Minibinder mutations against S-adenosylmethionine decarboxylase proenzyme

The binder covers a helix and a neighbouring strand of S-adenosylmethionine decarboxylase proenzyme from Alphaproteobacteria, a surface where hydrophobic side chains lie among charged ones. All structures and binding outcomes here are computed, not measured.

Target: MDLDSKYSKNKYTSLDHFVEENGKIYAGHHYLIDMWNCLYLEDEIKIKDLLMRAAKSAGASVLQVKTHHFGEGQGVSGVAILAESHISIHTWPERSFAAFDIFMCGNTNPELSLDFLTKTFKPKKVDIKKLKRGIIS

Starting 63-residue binder: MSFKEVLKETVKERKEKYEFYKDYSDEEIAFLIYHIYRHEYEDYPQILEEIEKQYEEFKKENQ

Here is the predicted structure of the unmutated complex.
Amino acid sequence: MDLDSKYSKNKYTSLDHFVEENGKIYAGHHYLIDMWNCLYLEDEIKIKDLLMRAAKSAGASVLQVKTHHFGEGQGVSGVAILAESHISIHTWPERSFAAFDIFMCGNTNPELSLDFLTKTFKPKKVDIKKLKRGIIS
Amino acid sequence: MSFKEVLKETVKERKEKYEFYKDYSDEEIAFLIYHIYRHEYEDYPQILEEIEKQYEEFKKENQ
């Protein structure tokens, strides 16, 4: 199997931050990450810190991080609002599950955020979807 | 290029480009790459089977 031809050189446009790749123009990649049996499912303070650090690892500018813990034994919902869009999390301790989404535009490297989160949350199992957003051509 | 070659080249490029990865093993970096490819080819079982095989081979070579 030859996988190298799927990926050509990306061209970042300075006017609207859209990316040109293989004749396609789009806003960027959106990552959906399901983590099973990971750490910190109820730890609002740790989640807030890790979301901020994950965003910074990708070169994003953090504007605000908001979290909410729904009560003892319940999950946490959180969002890091970035100049370049966002990272979010919602946890279900009762299912040992956390759902993340990462969408970043501009001159960022969101896969560094994914690597940071997987190393720090230490899931036993993951599912990752990588989606193009805002496809024009 | 094979998926194992994709892993080796991508891991090498990331380590060369980003100091961020200095405390990461090759397997830790390959983990994300593997899961993205697994999803991309989830509807193509013969390709997915080869991806699984070559990911396991990559891990053996890096233990």

Residues numbered above 100 belong to the target, and the rest belong to the binder unless marked otherwise. At the start, Tyr18, Phe20 and Tyr21 gather around Leu112 on the target helix. The binder's third helix pairs Glu28 with Lys119 and reaches Val126 and Ile128 on the strand.

Round 1. Predicted affinity following Tyr18→Asn + Leu32→Phe turns out far lower than at the start. Loop residue Tyr18 originally hydrogen-bonds to Asn109, while Leu32 sits among Glu111, Leu114, Asp115 and Ile128. The variant has no reliable pose; asparagine may be too short, or phenylalanine too bulky.

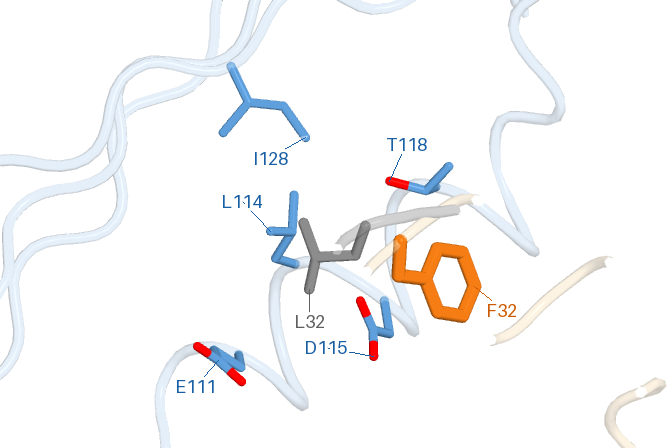
Leu32→Phe near target Leu114 and Ile128, with the old side chain gray, the new one orange and target residues blue. Each close-up shows one of several predicted models, with close polar atoms joined by dashes; the text follows the consensus of the predictions, so the two can differ.

Round 2. With Arg38→Tyr + Tyr41→Phe applied, predicted binding is roughly maintained. Neither residue at 38 makes a lasting contact, and position 41 loses its contact with target Leu3, apparently at little cost. The starting sequence remains the working design.

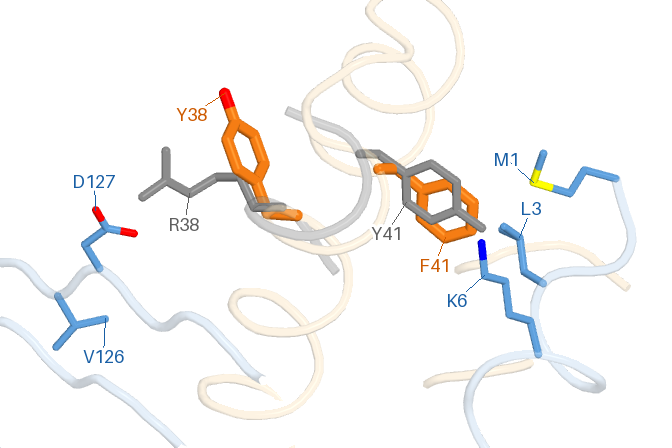
Arg38→Tyr + Tyr41→Phe with target Leu3, Val126 and Asp127.

Round 3. The prediction for Phe3→Leu + Tyr24→Trp + Phe31→Met is a steep decline from the working design. The original rings touch target Leu3, Asp115/Lys119 and Thr118/Val126, respectively. The variant cannot be placed with confidence, so the cause stays open.

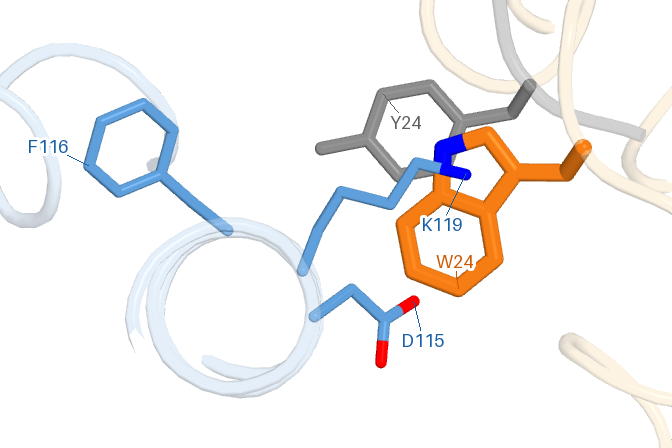
Tyr24→Trp with target Asp115, Phe116 and Lys119.

Round 4. Relative to the working design, Phe20→Leu + Leu32→Val is predicted to bind far better. In the second helix, Leu20 keeps target Ser57 and Leu112 but releases Phe116. Val32 trades Glu111 and Ile128 for Thr118, Ile36 reaches Glu111 and Leu114, and the Asp23 backbone hydrogen-bonds to Lys119. Smaller hydrophobic side chains may let the helices settle together. Both mutations carry forward.

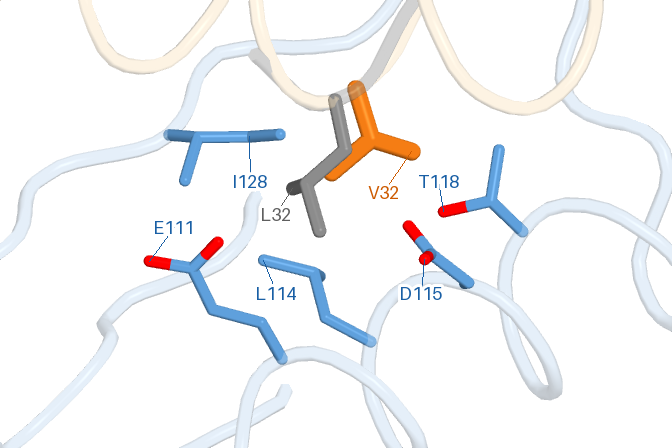
Leu32→Val with target Leu114, Asp115 and Thr118.

Round 5. Computed affinity following Tyr18→Arg + Leu20→Lys + Glu50→Lys is far lower, with no dependable pose. Tyr18 and Leu20 normally cover Leu112, and Glu50 touches target Met1. Placing two positive charges beside a leucine plausibly spoils the hydrophobic packing.

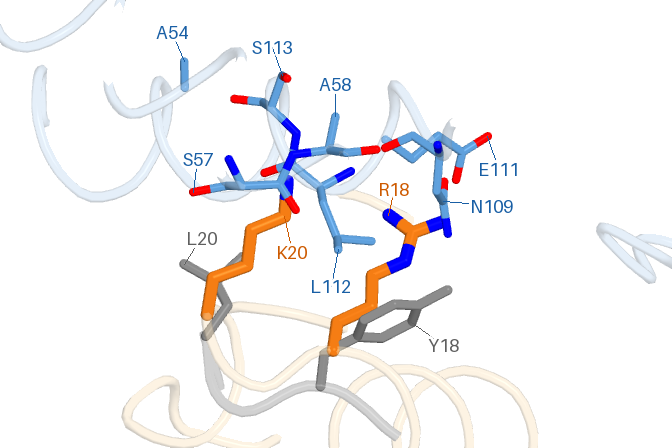
Tyr18→Arg + Leu20→Lys, overlaid on the earlier pose, with target Ser57, Asn109 and Leu112.

Round 6. With Tyr24→Phe + His35→Ser + Glu42→Gln applied, modelled binding is enhanced. Loop residue Phe24 still lies against Asp115 and Lys119, Ser35 retains Val126 and Ile128, and Gln42 has no stable partner. Arg38 gains a hydrogen bond to the Val126 backbone and a salt bridge to Asp127, although Arg14 loses Glu111 and Ile36 leaves the target helix. The small serine may ease the approach to the strand. All three mutations are kept.

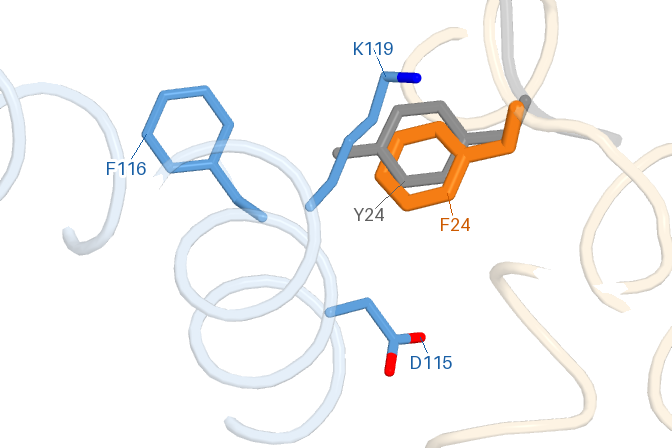
Tyr24→Phe with target Asp115, Phe116 and Lys119.

Round 7. The prediction for Leu20→Phe + Val32→Leu is a large decline. Phe20 regains Phe116, while Leu32 exchanges Leu114 for Asp115. This reversal again favors the smaller pair, without separating their contributions.

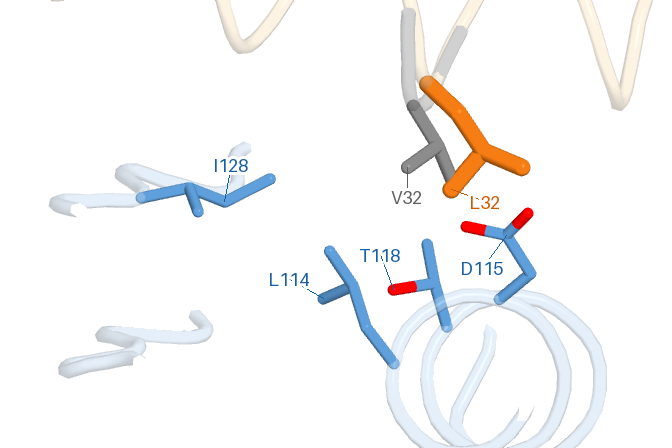
Val32→Leu with target Leu114, Asp115 and Thr118.

Round 8. Relative to the working design, Glu28→Lys + Ser35→Thr is expected to bind far worse. No trustworthy pose emerges. Lys28 probably turns the salt bridge with Lys119 into repulsion, and threonine's extra methyl may crowd Val126 and Ile128.

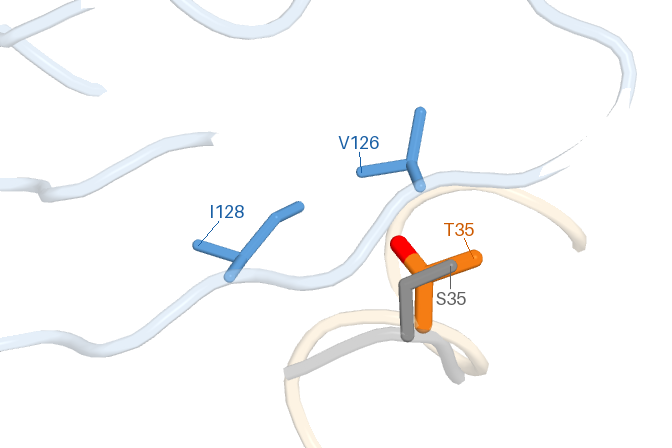
Ser35→Thr, overlaid on the earlier pose, with target Val126 and Ile128.

Round 9. Predicted affinity following Phe24→Tyr + Val32→Leu turns out far lower. Tyr24 adds a hydrogen bond to the Asp115 backbone, but the binder shifts: position 32 loses Leu114, Phe31 loses Thr118, and Leu20 loses target Ser57. The longer leucine is again a suspect.

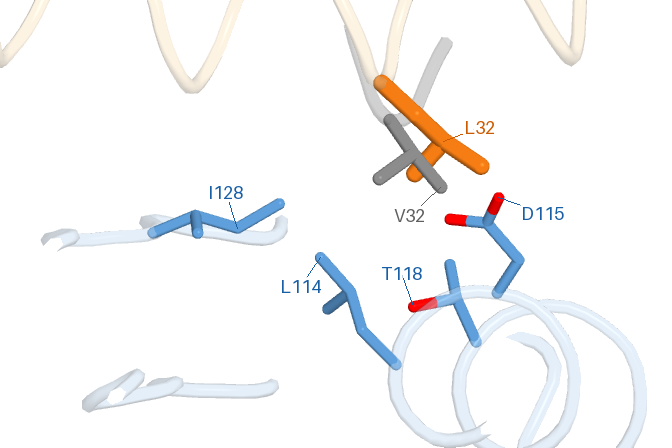
Val32→Leu with target Leu114, Thr118 and Ile128.

Round 10. With Val32→Leu + Ile36→Phe applied, computed binding is reduced. Phe36 keeps Ile128 and adds target Lys6. Once more, position 32 leaves Leu114 and Leu20 leaves target Ser57, suggesting that valine seats the binder better.

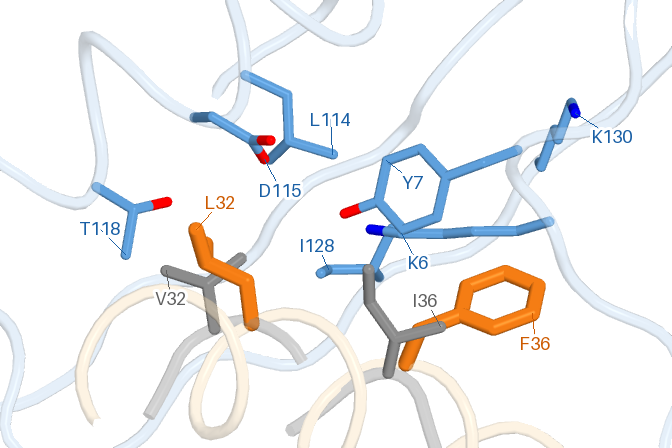
Val32→Leu + Ile36→Phe with target Lys6, Leu114 and Ile128.

Round 11. For Tyr18→Phe + Phe24→His, the prediction is a decline. Phe18 still touches Leu112 but lacks the hydroxyl to bond with Asn109. The smaller, more polar His24 holds Lys119 without Asp115. Either loss could matter.

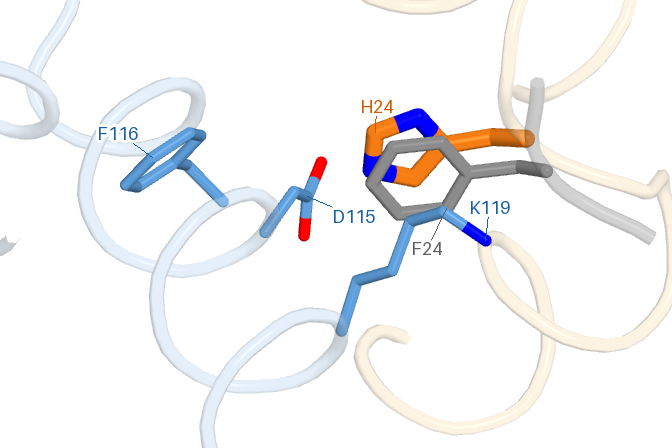
Phe24→His with target Asp115, Phe116 and Lys119.

Round 12. Against the working design, Phe24→Leu + Ile36→Leu is predicted to bind far worse, and its placement is uncertain. Leucine may cover Asp115 and Lys119 less well than a flat ring, or fit Ile128 differently from isoleucine, but there are no new contacts to check.

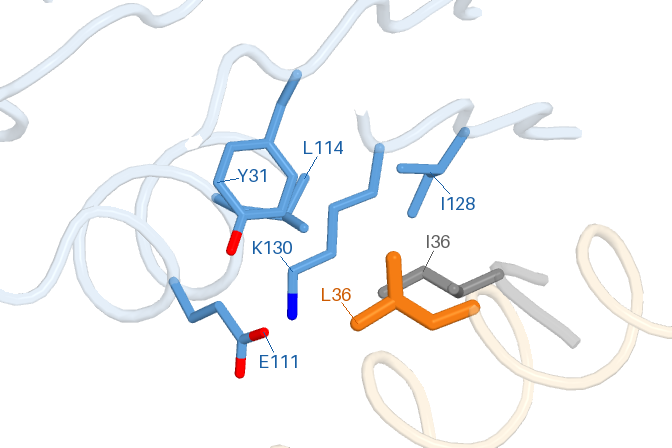
Ile36→Leu with target Leu114, Ile128 and Lys130.

Round 13. Modelled affinity following Tyr21→Phe + Phe24→Gln + Ser35→Pro is far lower. Asp115 loses both its hydrogen bond from position 21 and its packing against 24. Leu20 slips off target Ser57 and Leu112, and the Asp23 bond to Lys119 disappears. Pro35 keeps its strand contacts but may strain the third helix.

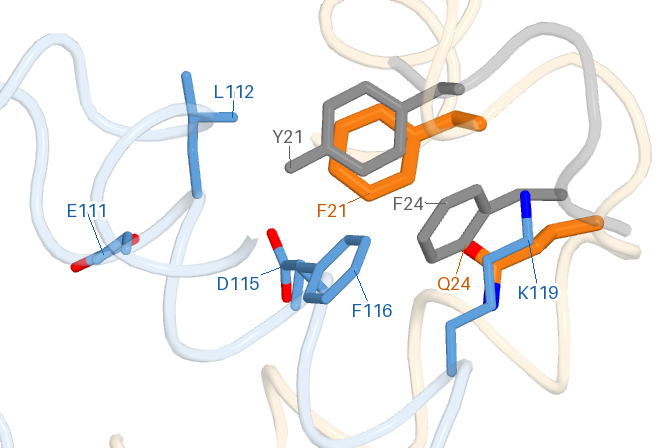
Tyr21→Phe + Phe24→Gln with target Leu112, Asp115 and Lys119.

Round 14. With Glu28→Tyr + Ser35→Pro applied, expected binding is greatly reduced, and no convincing complex forms in the prediction. Tyrosine cannot replace the salt bridge to Lys119, and proline lacks the backbone NH that a helix uses for hydrogen bonding. Both may contribute.

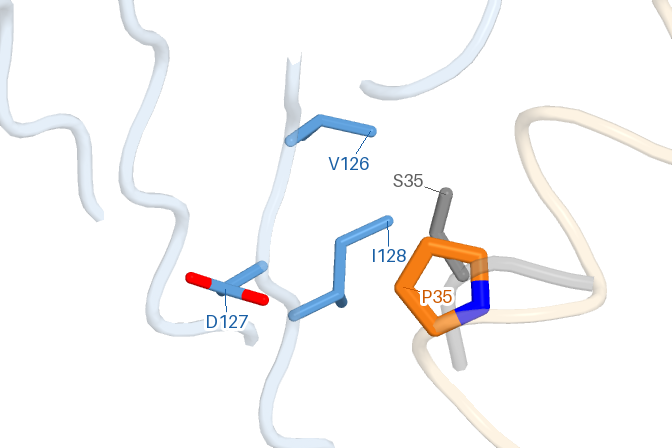
Ser35→Pro with target Val126, Asp127 and Ile128.

Round 15. Leu20→Lys + Phe31→Tyr gives a predicted decline. Lys20 hydrogen-bonds to the backbone of target Lys56, and Tyr31 to that of Val126, but position 20 no longer covers Leu112. The new polar bonds may not repay the lost hydrophobic contact.

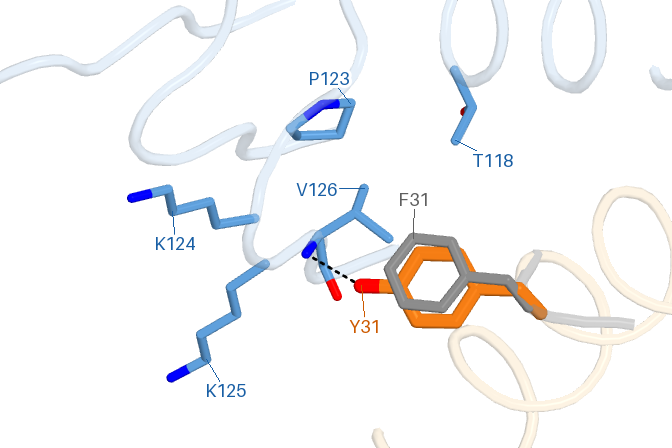
Phe31→Tyr with target Thr118 and Val126.

Round 16. Relative to the working design, Tyr18→Ile + Leu20→Ile is computed to bind far worse. Ile18 loses the hydrogen bond to Asn109, while Ile20 keeps leucine's partners. As in round 11, the tyrosine hydroxyl seems useful, though the contacts do not explain the size of this drop.

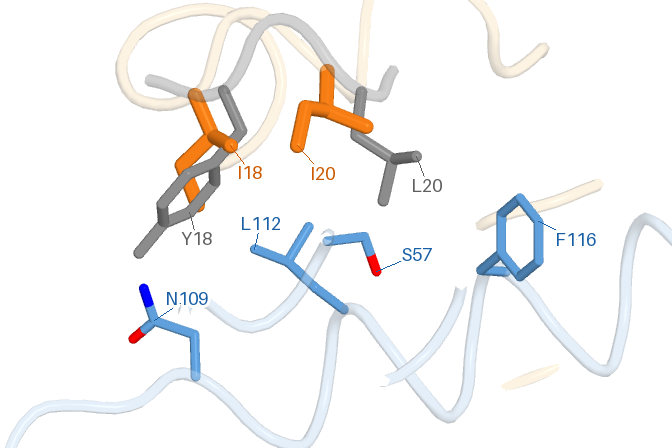
Tyr18→Ile + Leu20→Ile with target Ser57, Asn109 and Leu112.

Round 17. Predicted affinity following Phe31→Arg + Arg38→Gly is about unchanged. Gly38 gives up the bonds to Val126 and Asp127. Meanwhile, Arg31 hydrogen-bonds to the Pro123 and Lys124 backbones, and Ser35 to that of Val126, so gains may offset losses. Neither mutation is kept.

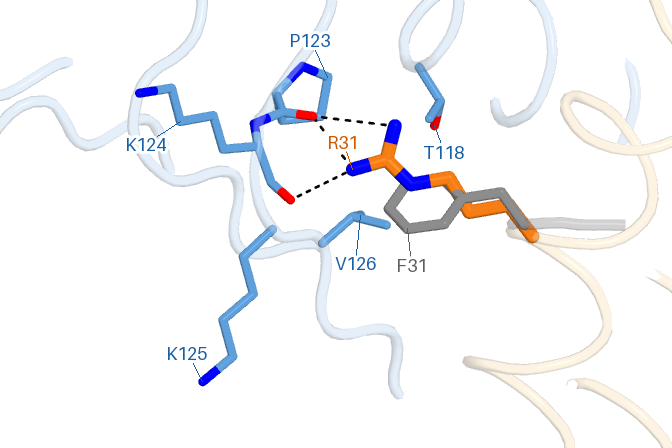
Phe31→Arg with target Pro123, Lys124 and Val126.

Round 18. With Ile36→Phe + His39→Ser applied, predicted binding is enhanced. Phe36 spans Ile128 and Lys130, while Ser39 gives up Lys129 but hydrogen-bonds to the Ile128 backbone. Val32 adds Asp115, and Arg38 adds Lys125. A broad ring and a short polar neighbour seem to suit the strand together, and both are kept.

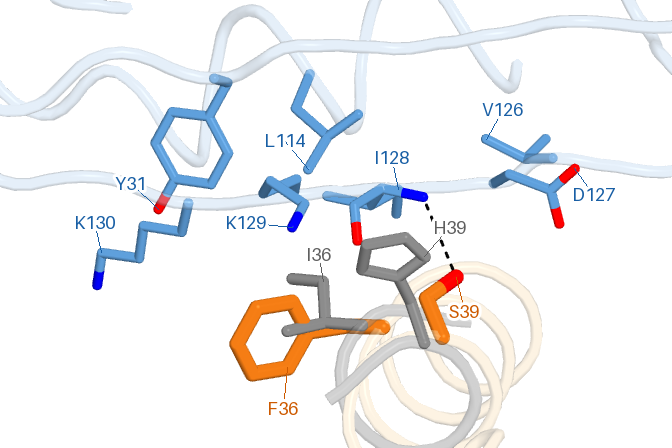
Ile36→Phe + His39→Ser with target Ile128, Lys129 and Lys130.

Round 19. The prediction for Leu20→Ala + Glu28→Met is a steep decline. Ala20 only grazes Leu112. Met28 lies against Asp115, Thr118 and Lys119 but forms no salt bridge, and its wider packing apparently cannot make up for these losses.

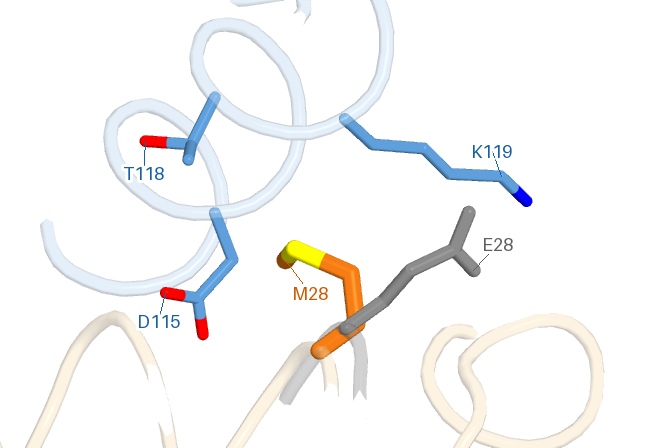
Glu28→Met with target Asp115, Thr118 and Lys119.

The best design overall comes from round 18 and includes the mutations of rounds 4 and 6. It has a confidently modelled interface and is predicted to bind far better than the start.

Final binder: MSFKEVLKETVKERKEKYELYKDFSDEEIAFVIYSFYRSEYQDYPQILEEIEKQYEEFKKENQ

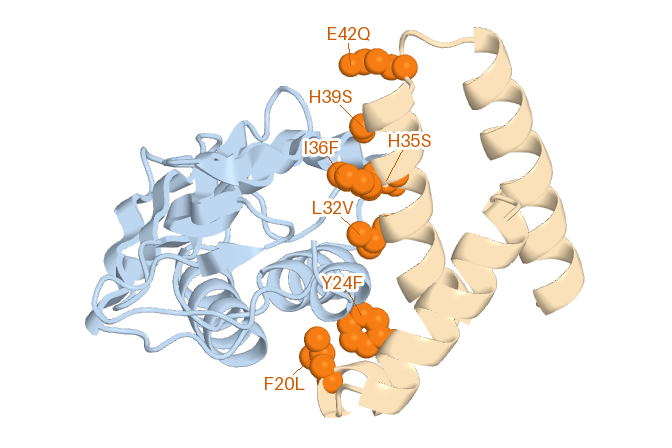
The final complex, with the target pale blue, the binder pale orange and side chains that differ from the start as orange spheres.

Because every round combines mutations, preferences at single positions are inferences. Along the target helix, the predictions favor tyrosines at binder positions 18 and 21, which cover Leu112 and hydrogen-bond to Asn109 and Asp115. They also favor leucine at 20, phenylalanine at 24, glutamate at 28 facing Lys119, and a compact valine at 32 against Leu114 and Thr118.

Along the strand, they favor small serines at 35 and 39, with phenylalanine at 36 over Ile128 and Lys130. Phe31 and Arg38 engage this region too, although Arg31 paired with Gly38 does about as well. The predictions argue against extra bulk at 32, a charged or tiny residue at 20, proline at 35, and removing the tyrosine hydroxyls or the negative charge at 28. An added hydrogen bond is no guarantee of better predicted binding when hydrophobic packing is lost along with it.